The target was a kinase from Acinetobacter, possibly a single domain of it.

Target sequence: MNFHINPDHYLQTAQGRIFSEASNRLAWQKCYADLQHYLSSSSAIRCIYLLVGAQGSGKTSWVKHKMQVQTDCIFFDAILVKKSERMPILQYAQQFDIPCVAVCLMTPLQQCLERNRQRPTDEIVNTAALRNVYHAYEQPTLDEGFTDILFITPELNVQ

Starting nanobody (VHH), numbered sequentially along the chain: EVQLVESGGGLVQAGGSLRLFCAASGFISRIALTAWLRQAPGKRREWVAYINFLGYTGYADSVRDRFTISRDNAKNTVSLQMNSLKPEDTAIYFCAANLGGGVFSLGNPDSYDHWGQGTQVTVSS

The two are predicted to dock like this:
């Protein structure tokens, strides 16, 4: 059984997605609670995938595809571009002796911006905020505690 | 097609330095990531350093702070500066590339689409 952890799951309302500091903080608290629950209650978890990339990089699409061909994995699909943001998840994984794999979405900034514009109106992220997230990216490294680092690379031969 | 040619290998005394070069030709705009890997006698091939098309780099623990990977876009070369060399750095060093458009894993040799022929580095005690 696969588990998909995403703060956006806790930000939906009947009137659309909400964006506030308080609701975002609560959504993240629920994500960490979900992680702790899945790790403590299931002996079948084989791996945690941490999705790393800015908005519009393709994280959720990759997760949905991967969940169709994998089982018994946790997919932490959030804005995890900084090492400090990844560290708590890696510490939980180490506590339960579960391998953790970084999945780096190497989507160029212009593609992220174009995909963001095509989102539903209530899901469009402010362009300046997206640029700030993109430029805050810190490349995952094995010394953070990852057992592997996967790069999801775009087609580069576009003419 | 992409072709990779390594140079700069040789014999050096422990504590010394060497600089390896990987010259790329062909459709080099397709290269998403370039890496250096090495294979010592009787050992498995291991990645050493990488640089991707966005300019991010990474290093294996055994070479961190001693080796530096860099890219010269004008010359279409990737180089590996190797300082404070140790006898255990003795190996054949390979340049390898991933062309993008898929999933790439550093530790999986099958993730690399193109390989150079390798250059020998020998560190004497």
């Amino acid at each position: 059984m696969n588990f998909h952890i995403n703060p956006d799951h806790y930000l939906q309302t009947a009137q659309g997605r909400i964006f506030s500091e308080a609701s975002n903080r609560l959504a993240w608290q629920k994500c960490y609670a979900d992680l702790q629950h899945y790790l403590s209650s299931s002996s079948a978890i084989r791996c945690i995938y941490l999705l790393v990339g800015a908005q519009g990089s393709g994280k959720t699409s990759w997760v949905k595809h991967k969940m169709q061909v994998q089982t018994d994995c946790i997919f932490f699909d959030a804005i995890l571009v900084k090492k400090s943001e990844r560290m708590p998840i890696l510490q939980y994984a180490q506590q339960f002796d579960i391998p953790c794999v970084a999945v780096c979405l190497m989507t160029p900034l212009q593609q992220c911006l174009e995909r963001n514009r095509q989102r539903p109106t209530d899901e469009i992220v402010n362009t300046a905020a997206l640029r700030n997230v993109y430029h805050a990216y810190e490349q995952p490294t094995l010394d953070e505690g990852f057992t592997d680092i996967l790069f999801i690379t775009p087609e580069l031969n576009v003419q | 097609e992409v072709q990779l040619v390594e140079s700069g290998g040789g014999l050096v005394q422990a504590g010394g330095s060497l600089r390896l070069f990987c010259a790329a030709s062909g459709f080099i705009s397709r290269i998403a990531l370039t890496a250096w890997l090495r294979q010592a006698p009787g050992k498995r091939r291991e990645w050493v350093a990488y640089i991707n098309f966005l300019g991010y780099t990474g290093y294996a623990d055994s070479v961190r702070d001693r080796f530096t990977i860099s890219r010269d876009n004008a010359k279409n070369t990737v180089s590996l500066q190797m300082n404070s060399l140790k006898p255990e750095d003795t190996a054949i060093y390979f340049c390898a590339a991933n062309l993008g458009g898929g999933v790439f894993s550093l530790g999986n040799p099958d993730s690399y689409d193109h390989w150079g022929q390798g250059t020998q580095v020998t560190v004497s005690s």

All structures and binding outcomes described here were predicted by computation, and none was measured in an experiment.

The first step made the binder substitutions F27Y in CDR1 and S105K in CDR3, and the variant ranked worse than the starting design. Position 27 had no lasting contact with the target as either residue. S105 had hydrogen-bonded to target D148, whereas K105 formed a salt bridge with it and lay against both D148 and L150. Elsewhere, binder N52 lost its contact with target M106. The added charge pair brought no net benefit, and the starting sequence remained the working design.

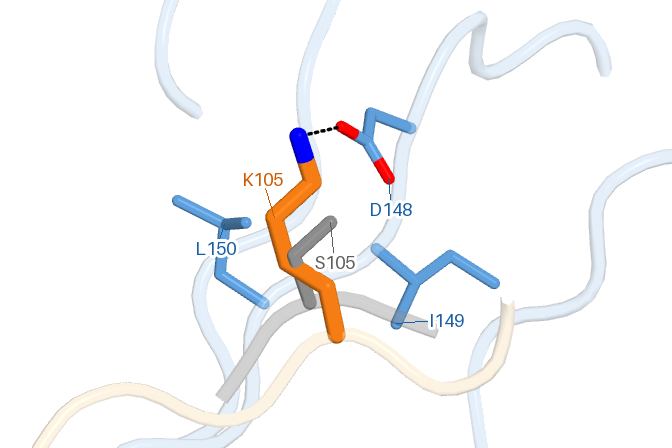
Binder S105K beside target D148, I149 and L150, with the old side chain in gray, the new one in orange and the target's residues in blue. Dashes in these pictures mark polar contacts in a single prediction; the text goes by what most predictions agree on, which may be fewer bonds.

G101L and L106F, both in CDR3, were together predicted to diminish binding greatly. G101 had made backbone hydrogen bonds with target T153 and P154, and L106 had rested on target F151. The variant could not be placed reliably on the target, so its contacts were unknown. Either larger side chain may have crowded the close approach of CDR3.

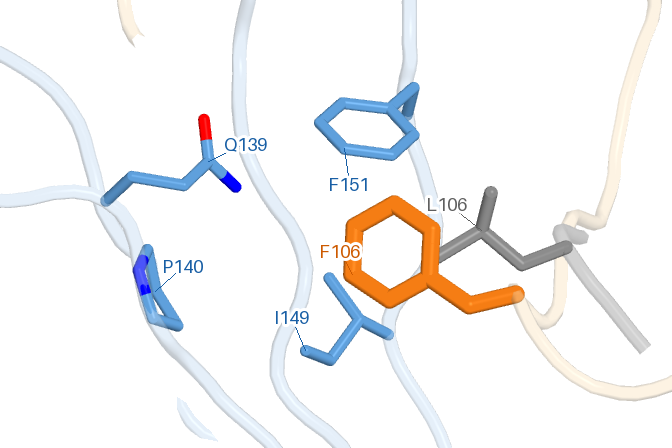
Binder L106F with target Q139, P140, I149 and F151.

The next step tried G101R alone, which ranked far worse. Again no dependable binding arrangement emerged, and this time the effect belonged to a single position. Glycine takes little room and can adopt backbone angles that other residues resist, and either property may have allowed its hydrogen bonds to target T153 and P154.

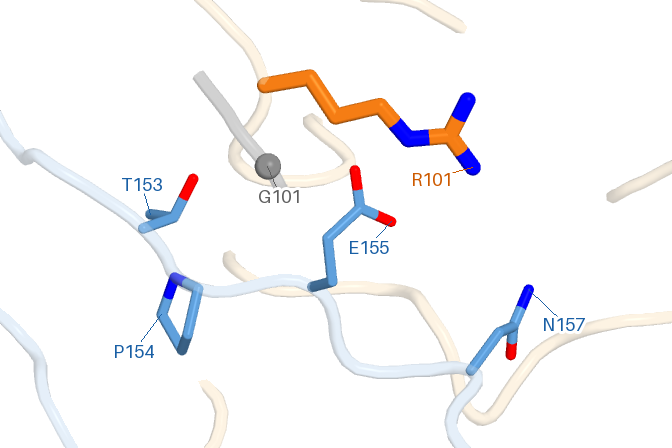
Binder G101R, overlaid on the earlier design's pose, near target T153, P154, E155 and N157.

Pairing S29L in CDR1 with N52I in CDR2 was expected to hurt badly. S29 had hydrogen-bonded to target N157, and N52 had touched target M106. Both substitutions replaced a small polar side chain with a hydrophobic one, but the modelled complex was too uncertain to show which was responsible.

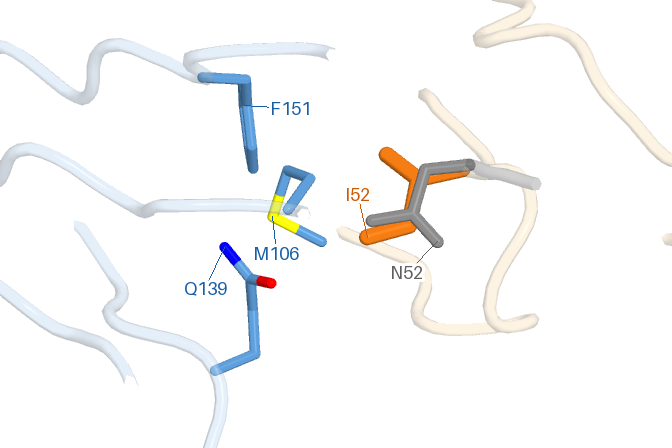
Binder N52I with target M106, Q139 and F151.

With G101W and V103W in CDR3, the nanobody was expected to be a much weaker binder. V103 had fitted against L150 and I152 on a target strand, close to the backbone bonds of binder G101. No trustworthy placement was found with the tryptophans. Every variant lacking G101 had now fared this way, consistent with a need for glycine, although the effect of V103W could not be separated.

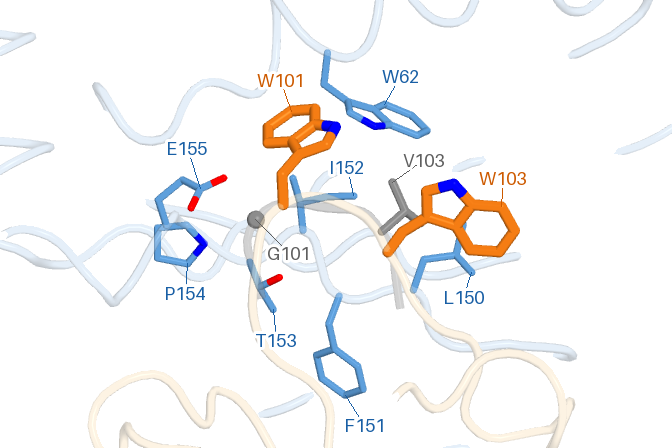
Binder G101W and V103W, overlaid on the earlier design's pose, with target W62 and L150 through E155.

Y56R in CDR2 and L99T in CDR3 came next, and the pair ranked better. R56 lay against target Y137 as the tyrosine had, a plausible role for arginine, whose flat, charged end pairs well with aromatic rings. Position 99 made no persistent target contact before or after. Binder framework residue D61 also came near target D143, normally an unfavorable meeting of negative charges. These contacts did not clearly explain the gain. Both substitutions entered the working design.

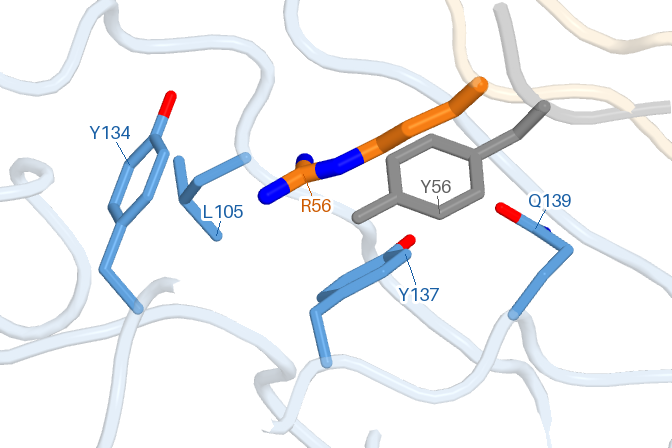
Binder Y56R with target L105, Y134, Y137 and Q139.

R56F in CDR2, combined with G100P in CDR3, was predicted to diminish binding sharply. F56 kept the contact with target Y137. G100 had only grazed target T153 and P154, while P100 leaned on L156, and binder L106 gained a contact with target I149. The contacts alone gave no reason for the drop. Proline may have restricted the backbone next to G101, or the arginine's charge may have mattered. The working design kept R56 and G100.

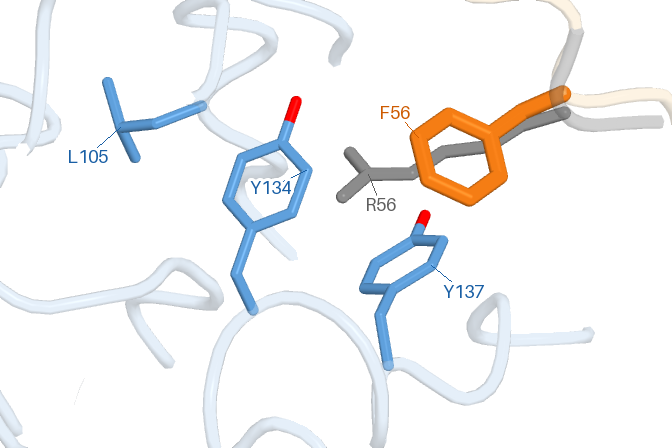
Binder R56F with target L105, Y134 and Y137.

The single CDR3 substitution G107V was predicted to boost binding. The glycine had made no stable contact, but V107 settled against target L142 and D148 and hydrogen-bonded to D148 through its backbone. Binder framework residue W47 now met target L142, and binder L106 reached target I149. A small branched side chain apparently filled unused space and may have steadied this end of the loop. V107 was carried forward.

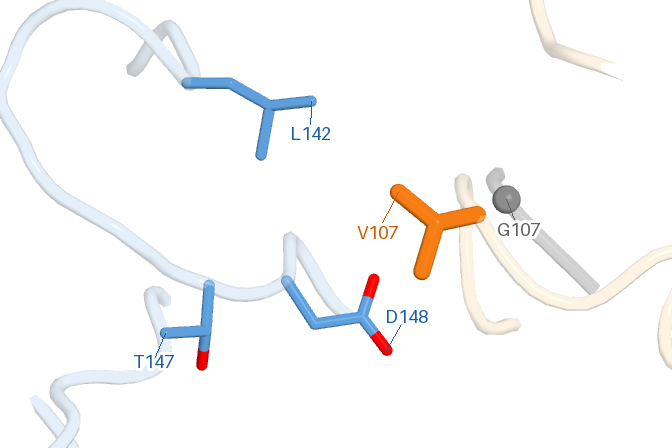
Binder G107V with target L142, T147 and D148.

The following step combined N52T in CDR2 with G102S in CDR3 and was expected to help. T52 touched target M106 as the asparagine had, and S102 preserved the glycine's backbone hydrogen bonds to target T153. Farther along CDR3, the L106 backbone gained a hydrogen bond to target D148, while V107 lost contact with target L142. A subtle adjustment of the loops could account for the improvement, but neither substitution could be credited alone. The working design took both.

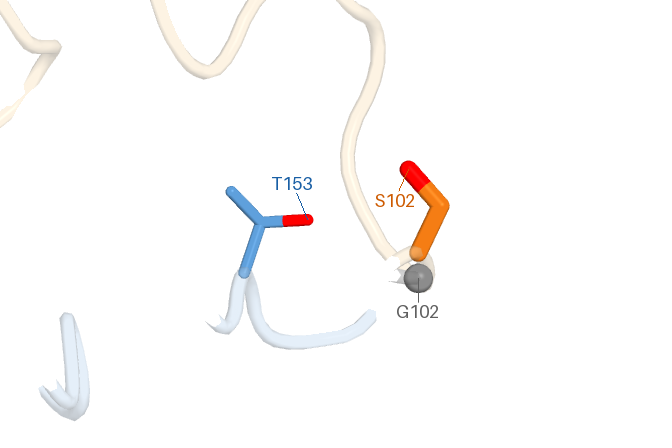
Binder G102S beside target T153.

On its own, R56G in CDR2 ranked worse than the updated working design. The arginine's contact with target Y137 disappeared, and the glycine only brushed target Q139. This suggested that a side chain long enough to reach Y137 was useful, though added flexibility could also have contributed. R56 stayed.

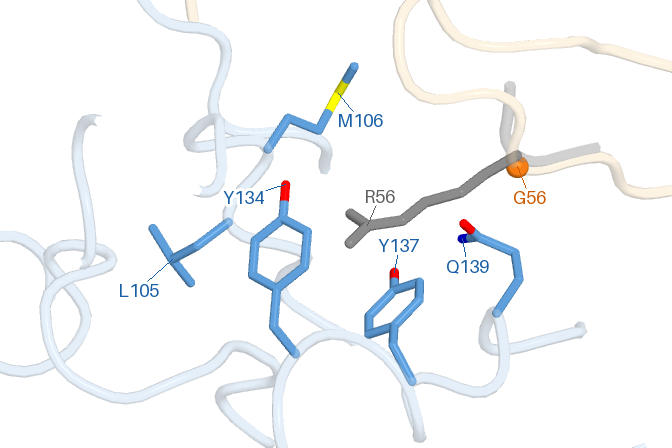
Binder R56G with target L105, M106, Y134, Y137 and Q139.

F53Y in CDR2 and F104Y in CDR3 left the ranking essentially unchanged. Y53 still lay against target M106 and L156 and added a hydrogen bond to the M106 backbone, but gave up the contacts F53 had made with P108 and P154. Y104 retained both the backbone pairing and the packing with target F151, and binder L106 picked up target L142. With the aromatic rings preserved, gains and losses may have balanced. Neither substitution was adopted.

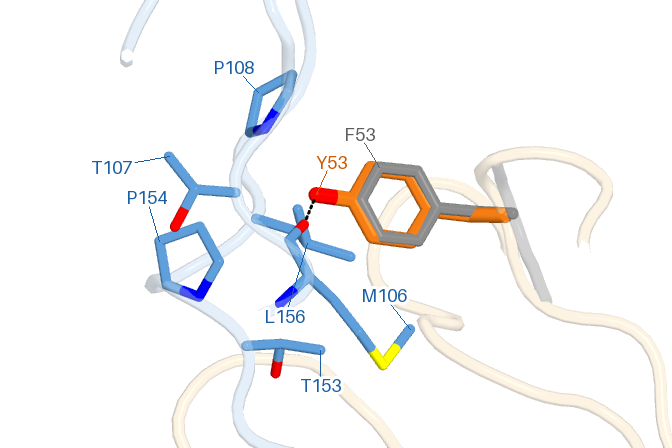
Binder F53Y with target M106, T107, P108, T153, P154 and L156.

A variant carrying T52V and F53I, neighbors in CDR2, was expected to be a far weaker binder. V52 kept the contact with target M106 and added F151. I53, however, reached only target L156, where the phenylalanine had spanned M106, P108, P154 and L156. The likeliest explanation was that a smaller, branched side chain could not cover this hydrophobic patch as a ring did, though T52V may have shared the cost.

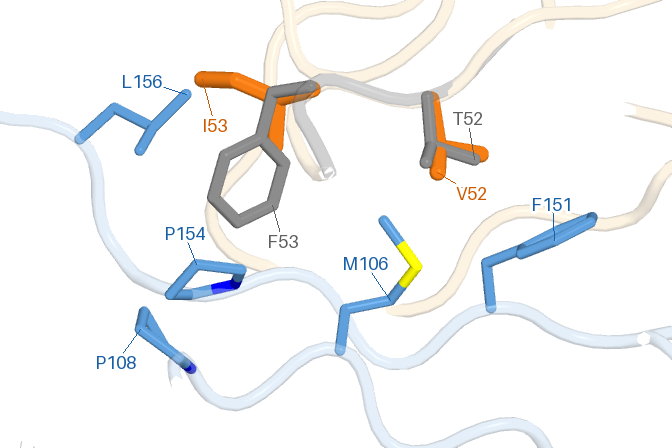
Binder T52V and F53I with target M106, P108, F151, P154 and L156.

In CDR1, A32M with L33N ranked far worse. A32 had sat against target T153, which the longer methionine only skimmed, and the polar N33 lost the leucine's contact with target F151. Binder F53 also came away from target P108, P154 and L156, although V107 regained target L142. The original CDR1 pair therefore seemed both to cover the target strand and to support the position of CDR2.

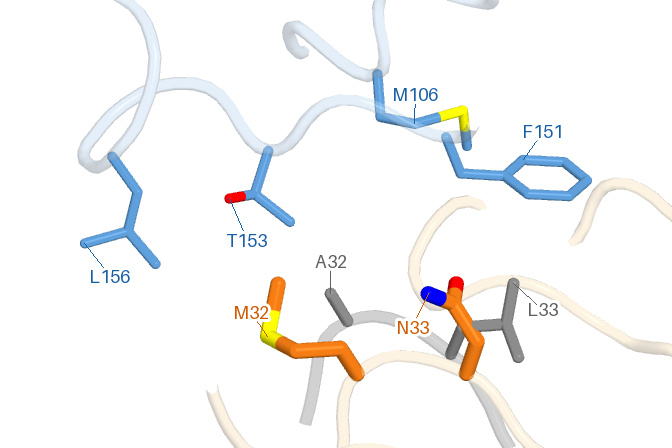
Binder A32M and L33N with target M106, F151, T153 and L156.

The CDR2 substitutions F53P and L54F were expected to hurt severely. P53 held none of the phenylalanine's contacts, and F54 met target P108 where the leucine had met M106. In CDR3, G101 lost its backbone pairing with target T153 and P154, and L106 lost its hydrogen bond to D148. New contacts from binder D61 to target D143 and from binder V107 to target L142 did not compensate. Moving the ring along by one position, with a proline in its place, appeared to disturb the interface well beyond CDR2.

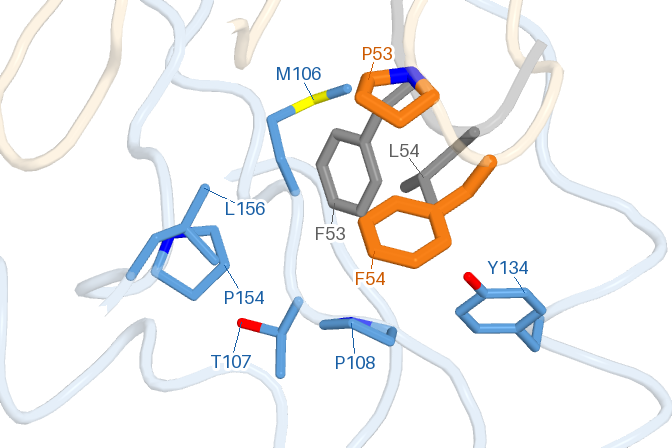
Binder F53P and L54F with target M106, T107, P108, Y134, P154 and L156.

Another step introduced V103I and L106V into CDR3, and it was predicted to diminish binding substantially. I103 kept target L150 and I152 and also reached W62. V106 retained the leucine's backbone pairing with target I149 and its contacts with I149 and F151. However, the backbones of binder residues 106 and 107 both lost their hydrogen bonds to target D148. Valine branches closer to the backbone than leucine does, which may have shifted this stretch of the loop.

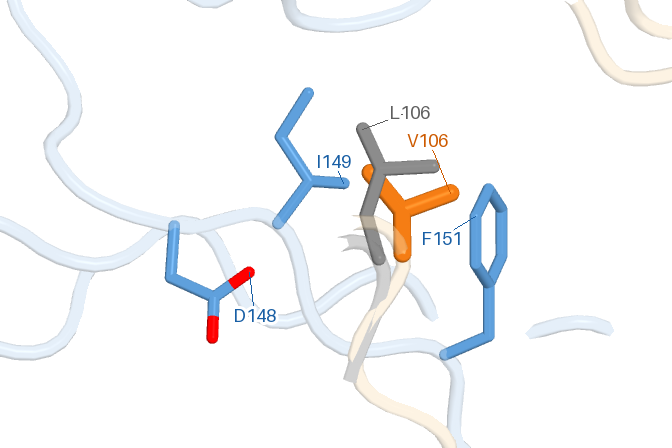
Binder L106V with target D148, I149 and F151.

S29L in CDR1 together with Y50V in CDR2 ranked worse. In the working design, S29 only grazed target L156, N157 and V158, and L29 made no sustained contact. Y50 had hydrogen-bonded to target Q139 and lain against Q139 and F151, while V50 scarcely reached F151. Binder A32, W47 and F53 lost contact with target T153, L142 and P108, respectively, as binder W47, D61 and L106 gained T141, D143 and L142. Removing the tyrosine's ring and hydroxyl seemed the more probable cause, though it was not tested alone.

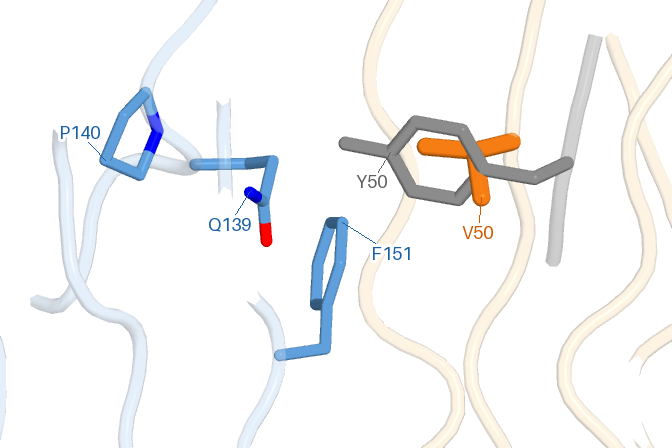
Binder Y50V with target Q139, P140 and F151.

G100A and V103I in CDR3 were predicted to make little difference to binding. A100 rested on target L156, which the glycine had only brushed, while I103 kept target I152 but not L150. Binder G101 lost its bond to the backbone of target T153. Because V103I was tolerated here, L106V was the likelier source of the earlier drop, although the differing partner substitutions left this uncertain. The working design was not changed.

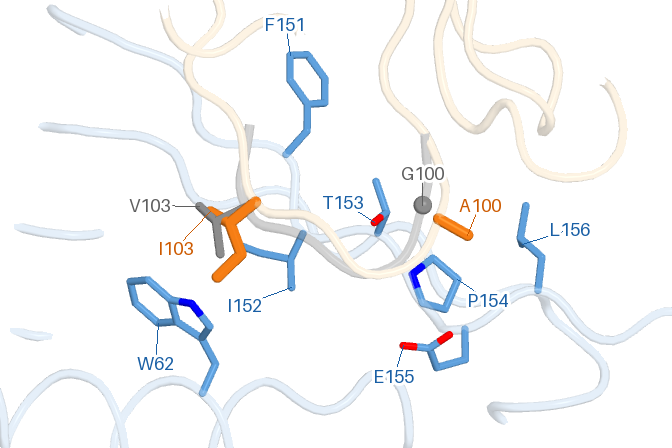
Binder G100A and V103I with target W62 and F151 through L156.

The best design overall carried N52T, Y56R, L99T, G102S and G107V. It ranked far better than the starting nanobody, and its interface was predicted with confidence.

Final sequence: EVQLVESGGGLVQAGGSLRLFCAASGFISRIALTAWLRQAPGKRREWVAYITFLGRTGYADSVRDRFTISRDNAKNTVSLQMNSLKPEDTAIYFCAANTGGSVFSLVNPDSYDHWGQGTQVTVSS

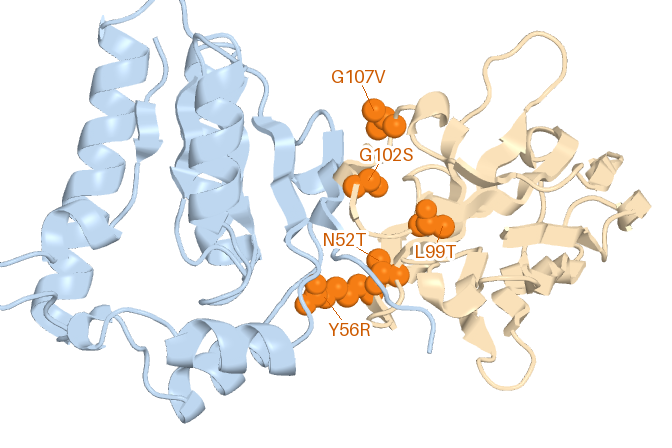
The whole final complex, with the target in pale blue, the binder in pale orange and the side chains that differ from the start as orange spheres.

Against this target, the predictions favored a binder whose CDR3 ran along target residues D148 to P154, held by backbone hydrogen bonds from binder positions 101, 102, 104, 106 and 107. The preferred side chains were glycine at 101, a small residue such as serine at 102, valine or isoleucine at 103, an aromatic ring at 104, leucine at 106 and valine at 107. Of the gains, only that from V107 was traced to a single substitution. Serine at 105 supplied a further hydrogen bond to target D148.

Outside CDR3, the predictions favored covering target F151 with binder L33 and Y50, with Y50 also bonding to target Q139 and a small A32 lying against target T153. They preferred phenylalanine or tyrosine at binder position 53, over the patch around target M106 and L156, flanked by T52 and L54, with R56 reaching target Y137. They disfavored bulky replacements for G101 and removal of the side chain at 56. On the less certain evidence of paired substitutions, they also argued against losing the rings at 50 and 53, placing proline at 53 or 100, making 33 polar and shortening 106. Extra side-chain contacts, even a salt bridge, did not by themselves mean better predicted binding.